Swaps in a minibinder against NEURL4

The target was human Neuralized-like protein 4 (NEURL4).

Target sequence: TLEFLENHGKNILLSNGNRTATRVASYNQGIVVINQPLVPQLLVQVRIDFLNRQWTSSLVLGVITCAPERLNFPASACALKRAAWLLRGRGVFHNGLKICEKFGPNLDTCPEGTILGLRLDSSGGLHLHVNGVDQGVAVPDVPQPCHALVDLYGQCEQVTIVNP

Starting binder sequence: SDALRLFFEARRIILEGGDPEEALKKAKEAFELFIKEGNLEFAAFTAVVIVELLKKLGKDPEEIKKWIEIAIELAEKAGNKLLVRIARKLEKE

A model of the two together, with the target as the first chain:
Amino acid sequence: TLEFLENHGKNILLSNGNRTATRVASYNQGIVVINQPLVPQLLVQVRIDFLNRQWTSSLVLGVITCAPERLNFPASACALKRAAWLLRGRGVFHNGLKICEKFGPNLDTCPEGTILGLRLDSSGGLHLHVNGVDQGVAVPDVPQPCHALVDLYGQCEQVTIVNP
Amino acid sequence: SDALRLFFEARRIILEGGDPEEALKKAKEAFELFIKEGNLEFAAFTAVVIVELLKKLGKDPEEIKKWIEIAIELAEKAGNKLLVRIARKLEKE
Repeated sequence: TLEFLENHGKNILLSNGNRTATRVASYNQGIVVINQPLVPQLLVQVRIDFLNRQWTSSLVLGVITCAPERLNFPASACALKRAAWLLRGRGVFHNGLKICEKFGPNLDTCPEGTILGLRLDSSGGLHLHVNGVDQGVAVPDVPQPCHALVDLYGQCEQVTIVNP
Repeated sequence: SDALRLFFEARRIILEGGDPEEALKKAKEAFELFIKEGNLEFAAFTAVVIVELLKKLGKDPEEIKKWIEIAIELAEKAGNKLLVRIARKLEKE
């Protein structure tokens, strides 16, 4: 069963059998990681449950390739300088460096109810899904094993893992 | 889940400048459900929100004090240092 790991950002409370993550303070310290690595048959989906439009930036979505159970997370995902491929706004980032200016929708404008999905294809390409629609390959060859990561940043205060 | 839904309905009312009495009703309902579920962390956090609403509504200081003590007790039982700090800050305001 897909769950968020108990090792998470300091401002996160887990609920709903560890399938729901809520950021309860500030705008950061909101990194959560899915407990199972991505495999080609696995689509990891989260629904945006609650947004606070006071902030201008929103959640970050992506993968990490280091073992997440005892990792010390930074305040935000974009500060990860190793083993991270992230989708932020419209951009794709690798280890803090932007590698694509525009991919898929702008995550900063996704409304509540949006279901965001990540999966690997058979070639190791990382696909983004938005409300069930494959947006294509964001990152062509992600090393395995990797784990899906969500940073409940800024606007995004709650997400829930949902089944495809 | 019903608890989380009610909690965030109350949060939305607060953020959108809606009726704080309606938000308070929903928050108290969420609190009861979090207690029933054994979710001490969210019960404590919900109690913090209840205190803020009671203060905004100008409610009885004795009621406000009771809810502060509830928030602290639950945060301590949960062993959550962040929530303990948040709840104890309410005593100073």

Every structure and outcome described here was predicted by computer, and binding was never measured.

Candidate 1 made two swaps in the starting binder, L to E at position 15 and F to W at position 45. It ranked far worse. Binder L15, on helix 1, had rested against target F50 and N52, while binder F45, on helix 3, had covered target V24. With a charge at one site and a larger ring at the other, the binder could not be placed reliably, so the loss could not be traced to either swap. The starting design remained the current lead.

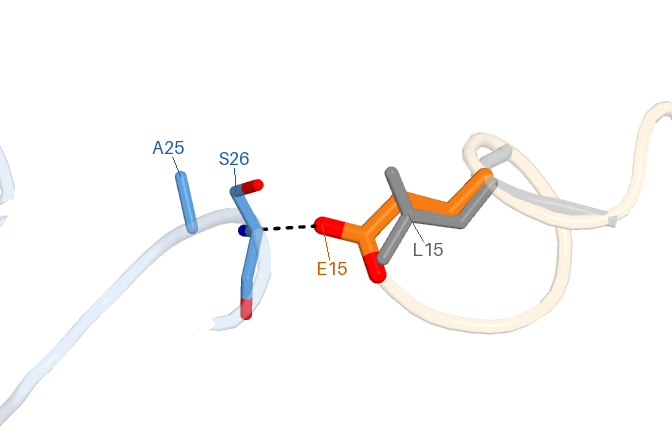
L to E at position 15, with the old binder overlaid on the new pose, the old side chain in gray, the new one in orange and target A25 and S26 in blue. These views use one predicted model apiece and draw its polar contacts as dashes; only those that persist from model to model count as bonds in the text.

Candidate 2 paired L to E at position 15 with N to D at position 39. The result was a predicted loss. The binder shifted, and E15 made a hydrogen bond to the backbone of target S26 in place of the leucine's packing. Binder N39, in a loop, had grazed target S15, whereas D39 found no lasting partner. Binder F7 gained a contact with target V24, but binder R11 and R12 both left target F50. Uncovering that ring may have cost more than the new contacts returned. Neither swap was kept.

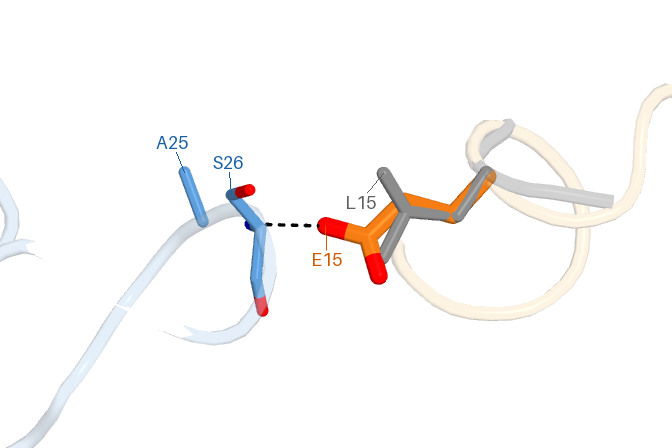
L to E at position 15 near target A25 and S26, with the old binder overlaid on the new pose.

Candidate 3 combined L to Y at position 4 with L to E at position 15. This brought a large predicted gain. On helix 1, binder L4 had touched target T20; Y4 instead lay against target F50 and Q158 and hydrogen bonded to target S15. Binder E15 only brushed target S26. The pose moved, and binder R11 gained a hydrogen bond to the backbone of target R23, at the price of bringing two positive charges close. Binder R11 and R12 again left target F50, but this time an aromatic ring arrived to cover it, a plausible reason for the different outcome. Both swaps went into the current lead.

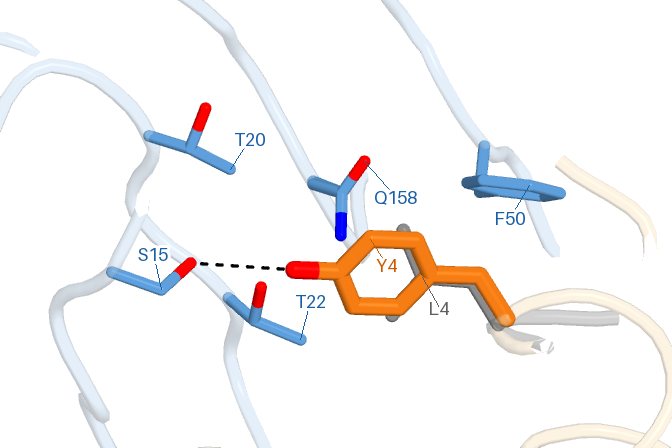
L to Y at position 4 among target S15, T20, T22, F50 and Q158, with the old binder overlaid on the new pose.

Candidate 4 carried Y to L at position 4, V to F at position 49 and E to D at position 52. It was predicted to impair binding severely. No dependable pose emerged to replace the one in which binder Y4 met target S15, F50 and Q158. Binder V49 and E52, on helix 3, had made no regular contact with the target. The missing tyrosine was therefore a natural suspect, though a bulky F49 could also have disturbed the binder. The candidate was dropped.

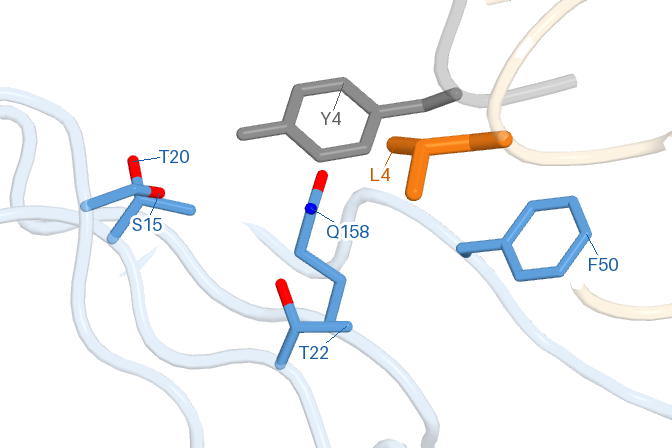
Y to L at position 4, with target S15, T20, T22, F50 and Q158.

Candidate 5 introduced A to R at position 3, Y to L at position 4 and K to E at position 89. It too ranked far worse than the current lead, and its placement on the target was uncertain. Neither binder A3 on helix 1 nor K89 on helix 5 had been a steady part of the interface. The only swap shared with candidate 4 was the removal of the tyrosine, which strengthened the suspicion that it mattered.

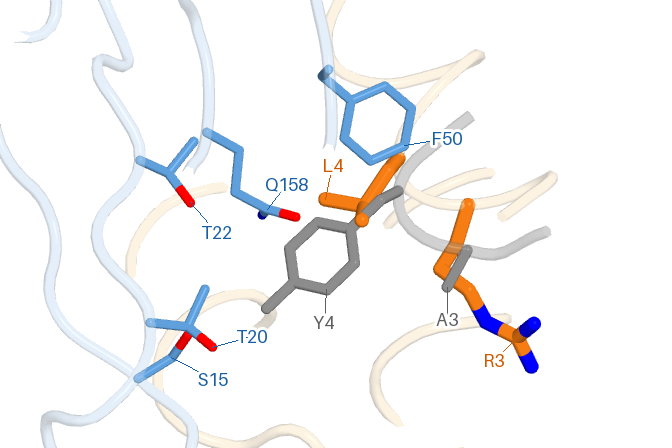
Y to L at position 4 and A to R at position 3, with target S15, T20, T22, F50 and Q158.

In candidate 6, Y to L at position 4 came with F to L at position 45. A large predicted loss followed. In the current lead, binder F45 lay across target L13 and V24, so these swaps took an aromatic ring from each of two hydrophobic patches. The smaller leucines may have covered too little surface, but the pose was too uncertain to show their contacts. Both were discarded.

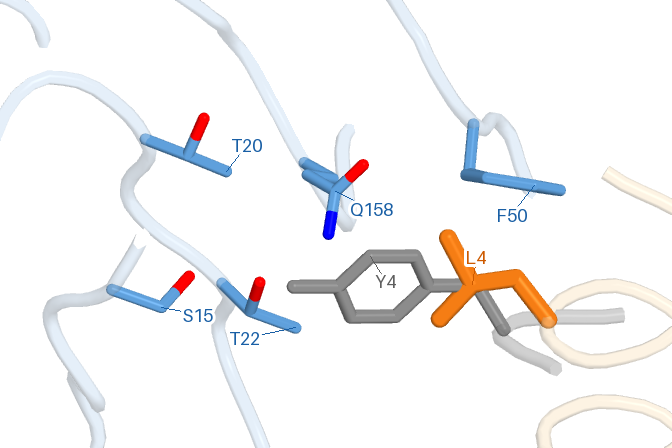
Y to L at position 4, shown beside target S15, T20, T22, F50 and Q158.

Candidate 7 joined Y to L at position 4 to a different partner, F to Y at position 45. It ranked worse. Binder Y45 kept the packing on target L13 and V24, as a ring of similar shape might. Binder L4 reached target F50 but lacked the tyrosine's contacts with target S15 and Q158. Along the same helix, E15 gained a hydrogen bond to the backbone of target S26, while binder R11 lost its hold on target R23 and V24. Leucine seemed to seat helix 1 less well, although Y45 could have contributed. The current lead stood.

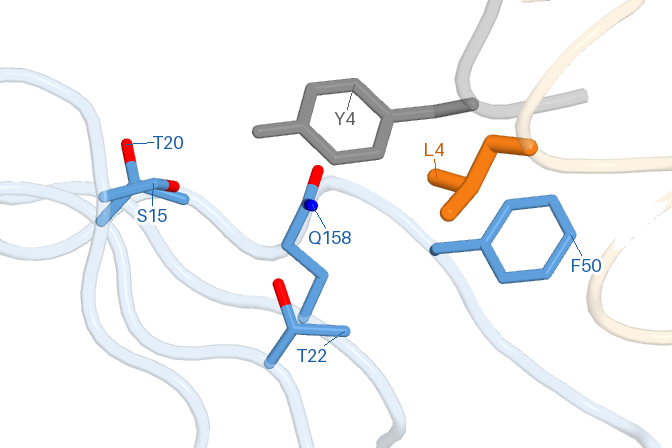
Target S15, T20, T22, F50 and Q158 around the swap of Y to L at position 4.

Candidate 8 made the swaps Y to F at position 4 and R to E at position 85. Together they were predicted to improve binding. Binder F4 kept the packing on target F50 and Q158 without the hydrogen bond to target S15, which suggested that the ring was the useful part of the tyrosine. Position 85, on helix 5, had no stable target contact with either charge. The contacts did not reveal which swap produced the gain, and both were carried forward.

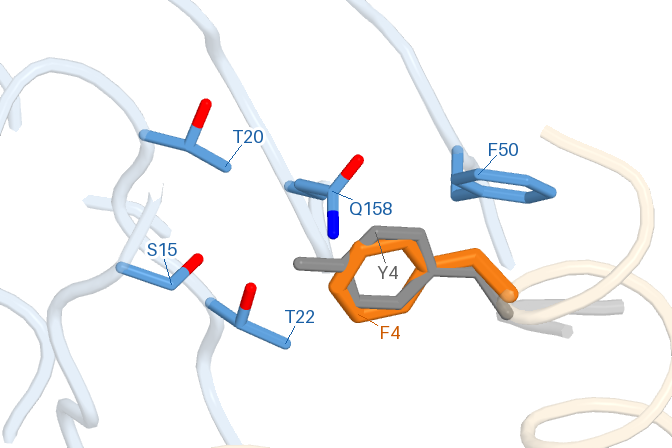
Y to F at position 4, with target S15, T20, T22, F50 and Q158.

Candidate 9 took F to L at position 4, L to F at position 83 and E to R at position 85. It ranked far worse than the new current lead. Binder F4 had covered target F50 and Q158, and binder L83, on helix 5, had met target L13. After the swaps there was no trustworthy pose. The result fitted the earlier losses with leucine at position 4, but crowding by F83 or the charge reversal could have added to it. None was retained.

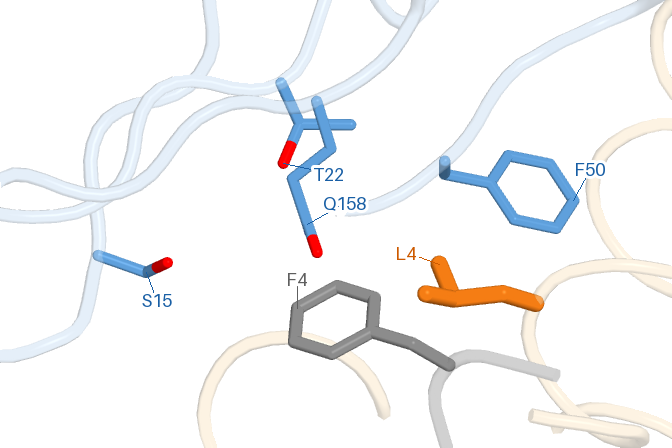
F to L at position 4, with target S15, T22, F50 and Q158.

Candidate 10 contained F to L at position 4, E to T at position 41 and E to R at position 85. Again the predicted loss was large, and the current lead stayed. Binder E41, on helix 3, had lain against target L13 and S15. Threonine is shorter and might not span that surface, though the unsettled pose left this open. Every return to leucine at position 4 had ranked worse, always in the company of other swaps.

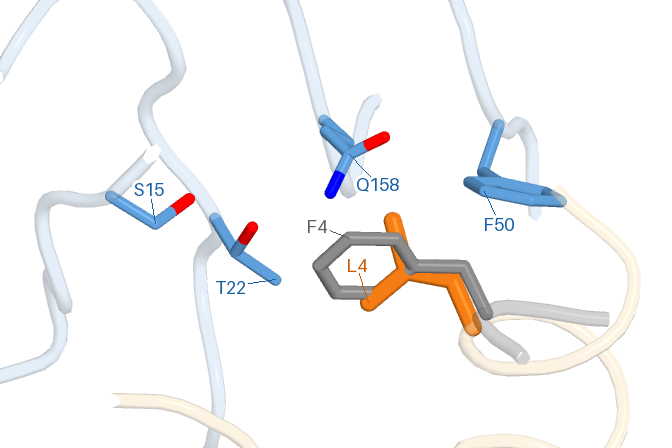
Target S15, T22, F50 and Q158 around the swap of F to L at position 4.

Candidate 11 brought in R to Y at position 5, L to W at position 82 and I to L at position 86. It ranked better and became the current lead. Binder R5 had leaned on target F50, which Y5 only skimmed. On helix 5, binder L82 had lacked a consistent contact, but W82 reached target L13; position 86 stayed off the target. A broad indole ring covering more of that hydrophobic leucine was a reasonable explanation, although the three swaps were not tested singly.

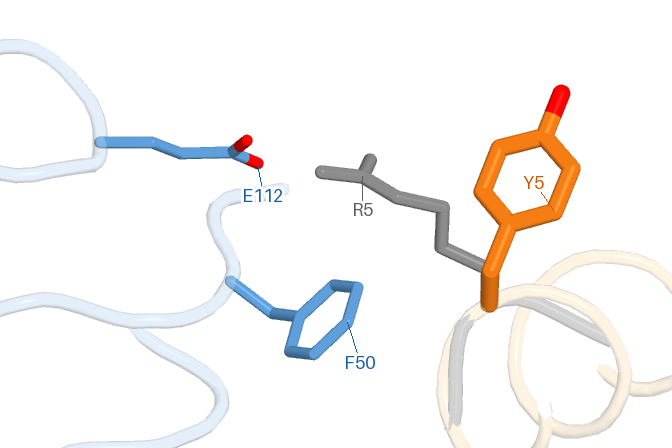
R to Y at position 5, with target F50 and E112.

Candidate 12 held a single swap, K to E at position 25. The ranking was essentially unchanged. This helix 2 position made no lasting target contact as lysine or glutamate, which probably explained why reversing its charge mattered so little. Binder R12 lost its packing on target N52 at no evident cost. The swap was not adopted.

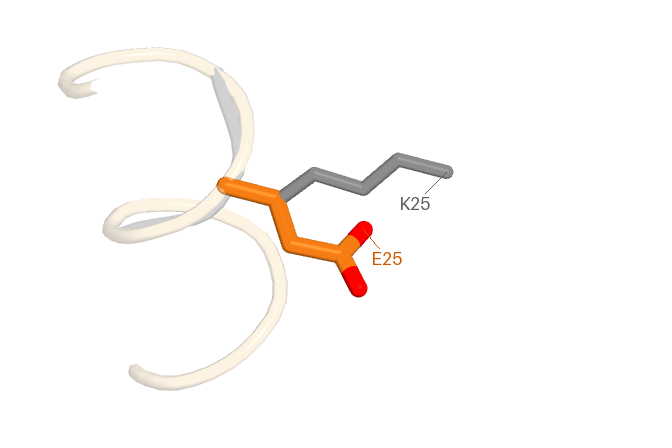
K to E at position 25, with no target residue near enough to draw.

Candidate 13 combined Y to R at position 5, E to R at position 16 and L to I at position 83. The set was predicted to impair binding and was left behind. Binder position 5 still only grazed target F50, and position 16, on helix 1, remained out of steady contact. Binder I83 met target L13 as the leucine had, but binder E41 slipped off target S15, and binder E15 came near the like charge of target E157. Isoleucine branches closer to the backbone and may have fitted less well, though the contacts gave no clear cause.

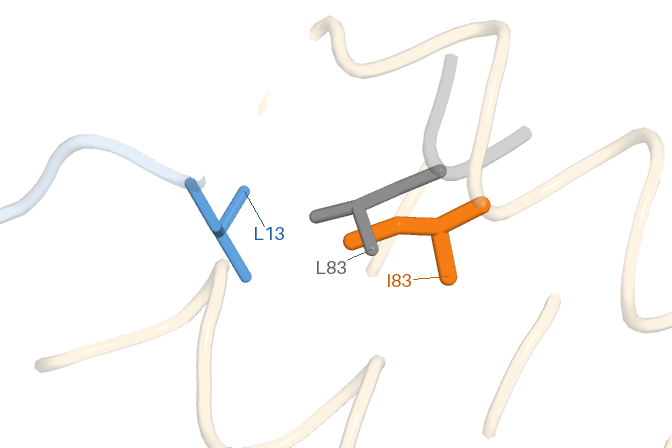
L to I at position 83, with target L13.

Candidate 14 paired Y to R at position 5 with K to E at position 25. It ranked about level with the current lead, which was retained. Either residue at binder position 5 made only glancing contact with target F50, and position 25 stayed clear of the target. Since the latter swap had been neutral alone, Y5 appeared dispensable. That pointed to W82, L86 or both as the source of the gain in candidate 11.

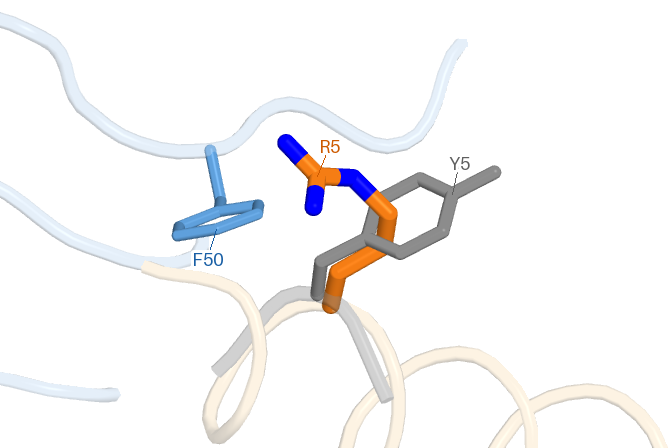
Y to R at position 5, with target F50.

Candidate 15 carried Y to R at position 5, E to R at position 16 and V to I at position 48. It gave a slight predicted gain, and all three swaps entered the current lead. Binder R5 just brushed target F50, and neither position 16 nor position 48, on helix 3, held a target contact before or after. The interface thus did not explain the gain. Candidate 13 had shared the first two swaps, so the gap between them lay with I48, I83 or both.

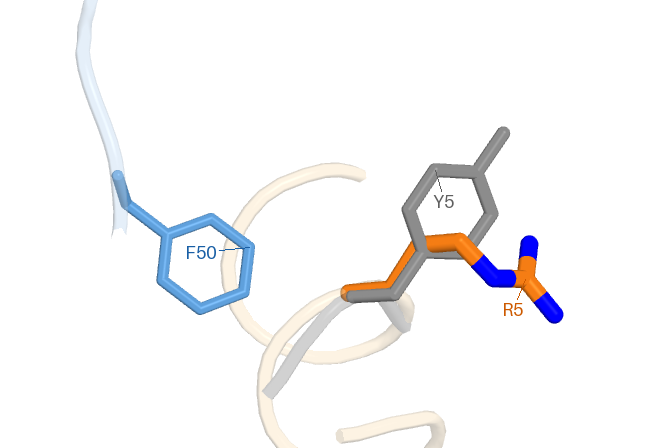
Target F50 beside the swap of Y to R at position 5.

Candidate 16 made the swaps R to E at position 16, E to N at position 41 and I to V at position 48. It ranked slightly worse. Binder N41 kept the contact with target L13 and traded packing on target S15 for a hydrogen bond to the backbone of target L14. Binder F4 also lost touch with target Q158. The small loss might have reflected that reduced packing or the undoing of two recent swaps, and the current lead was unchanged.

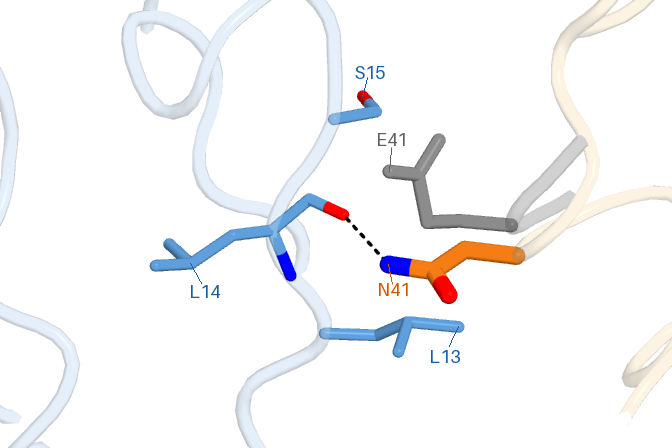
E to N at position 41, with target L13, L14 and S15.

Candidate 17 changed only N to K at position 80. The outcome was a predicted loss. Binder N80, in a loop, had lightly touched target L13, whereas K80 formed a salt bridge with target E6. Meanwhile binder E41 came off target S15 and binder L83 came off target L13. A charge pair must compete with water, and this one apparently did not repay the lost packing. The swap was rejected.

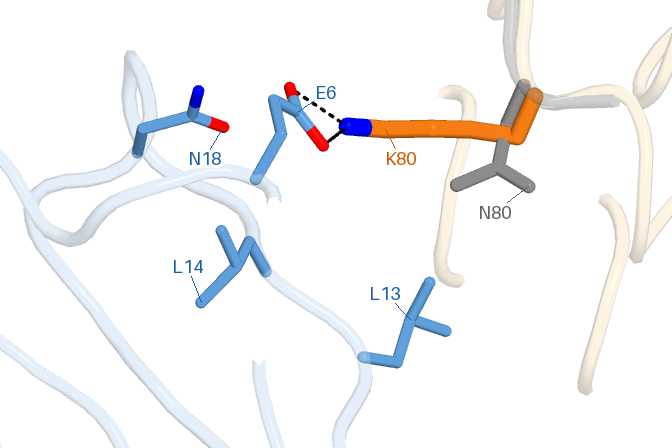
N to K at position 80, with target E6, L13, L14 and N18.

The best design overall was candidate 15, which ranked far better than the start and had a confidently predicted interface. It differed from the starting binder by F4, E15, R16, I48, W82, E85 and L86.

Final binder sequence: SDAFRLFFEARRIIERGGDPEEALKKAKEAFELFIKEGNLEFAAFTAIVIVELLKKLGKDPEEIKKWIEIAIELAEKAGNKWLVELARKLEKE

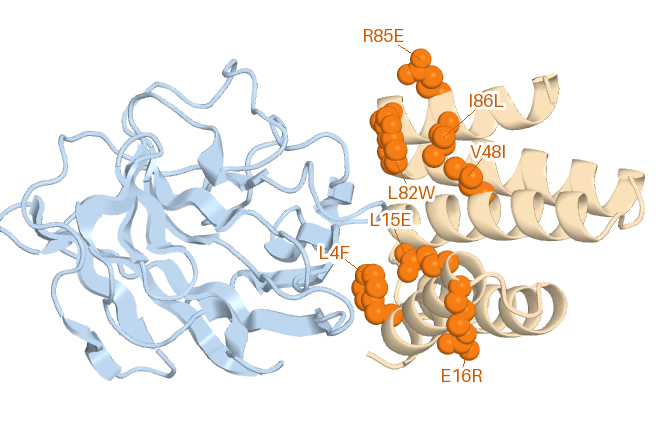
The whole final complex, with the target in pale blue, the binder in pale orange and side chains that differ from the start as orange spheres.

The predictions favored a binder that covered two hydrophobic patches on the target. At target F50, they favored an aromatic ring at binder position 4 that also reached target Q158, with no need for a hydroxyl. Binder F8 lay beside it, against target T22, F50 and E157. Around target L13 and V24, the best design used the rings of binder F42 and F45, with W82, L83 and the long side chain of E41 closing around target L13. Binder R11 and R12 supplied salt bridges to target E157, and R11 also hydrogen bonded to the backbone of target R23 and S26. Binder positions 8, 11, 12 and 42 were never swapped, so their roles rested on modelled contacts alone.

The clearest thing to avoid was a return to leucine at binder position 4. Candidates that replaced binder E41, F45 or L83 also ranked worse, though always with other swaps present. A new hydrogen bond or salt bridge was no assurance of a predicted gain when packing was lost, and the predictions favored keeping target F50 and L13 well covered by aromatic and other hydrophobic side chains.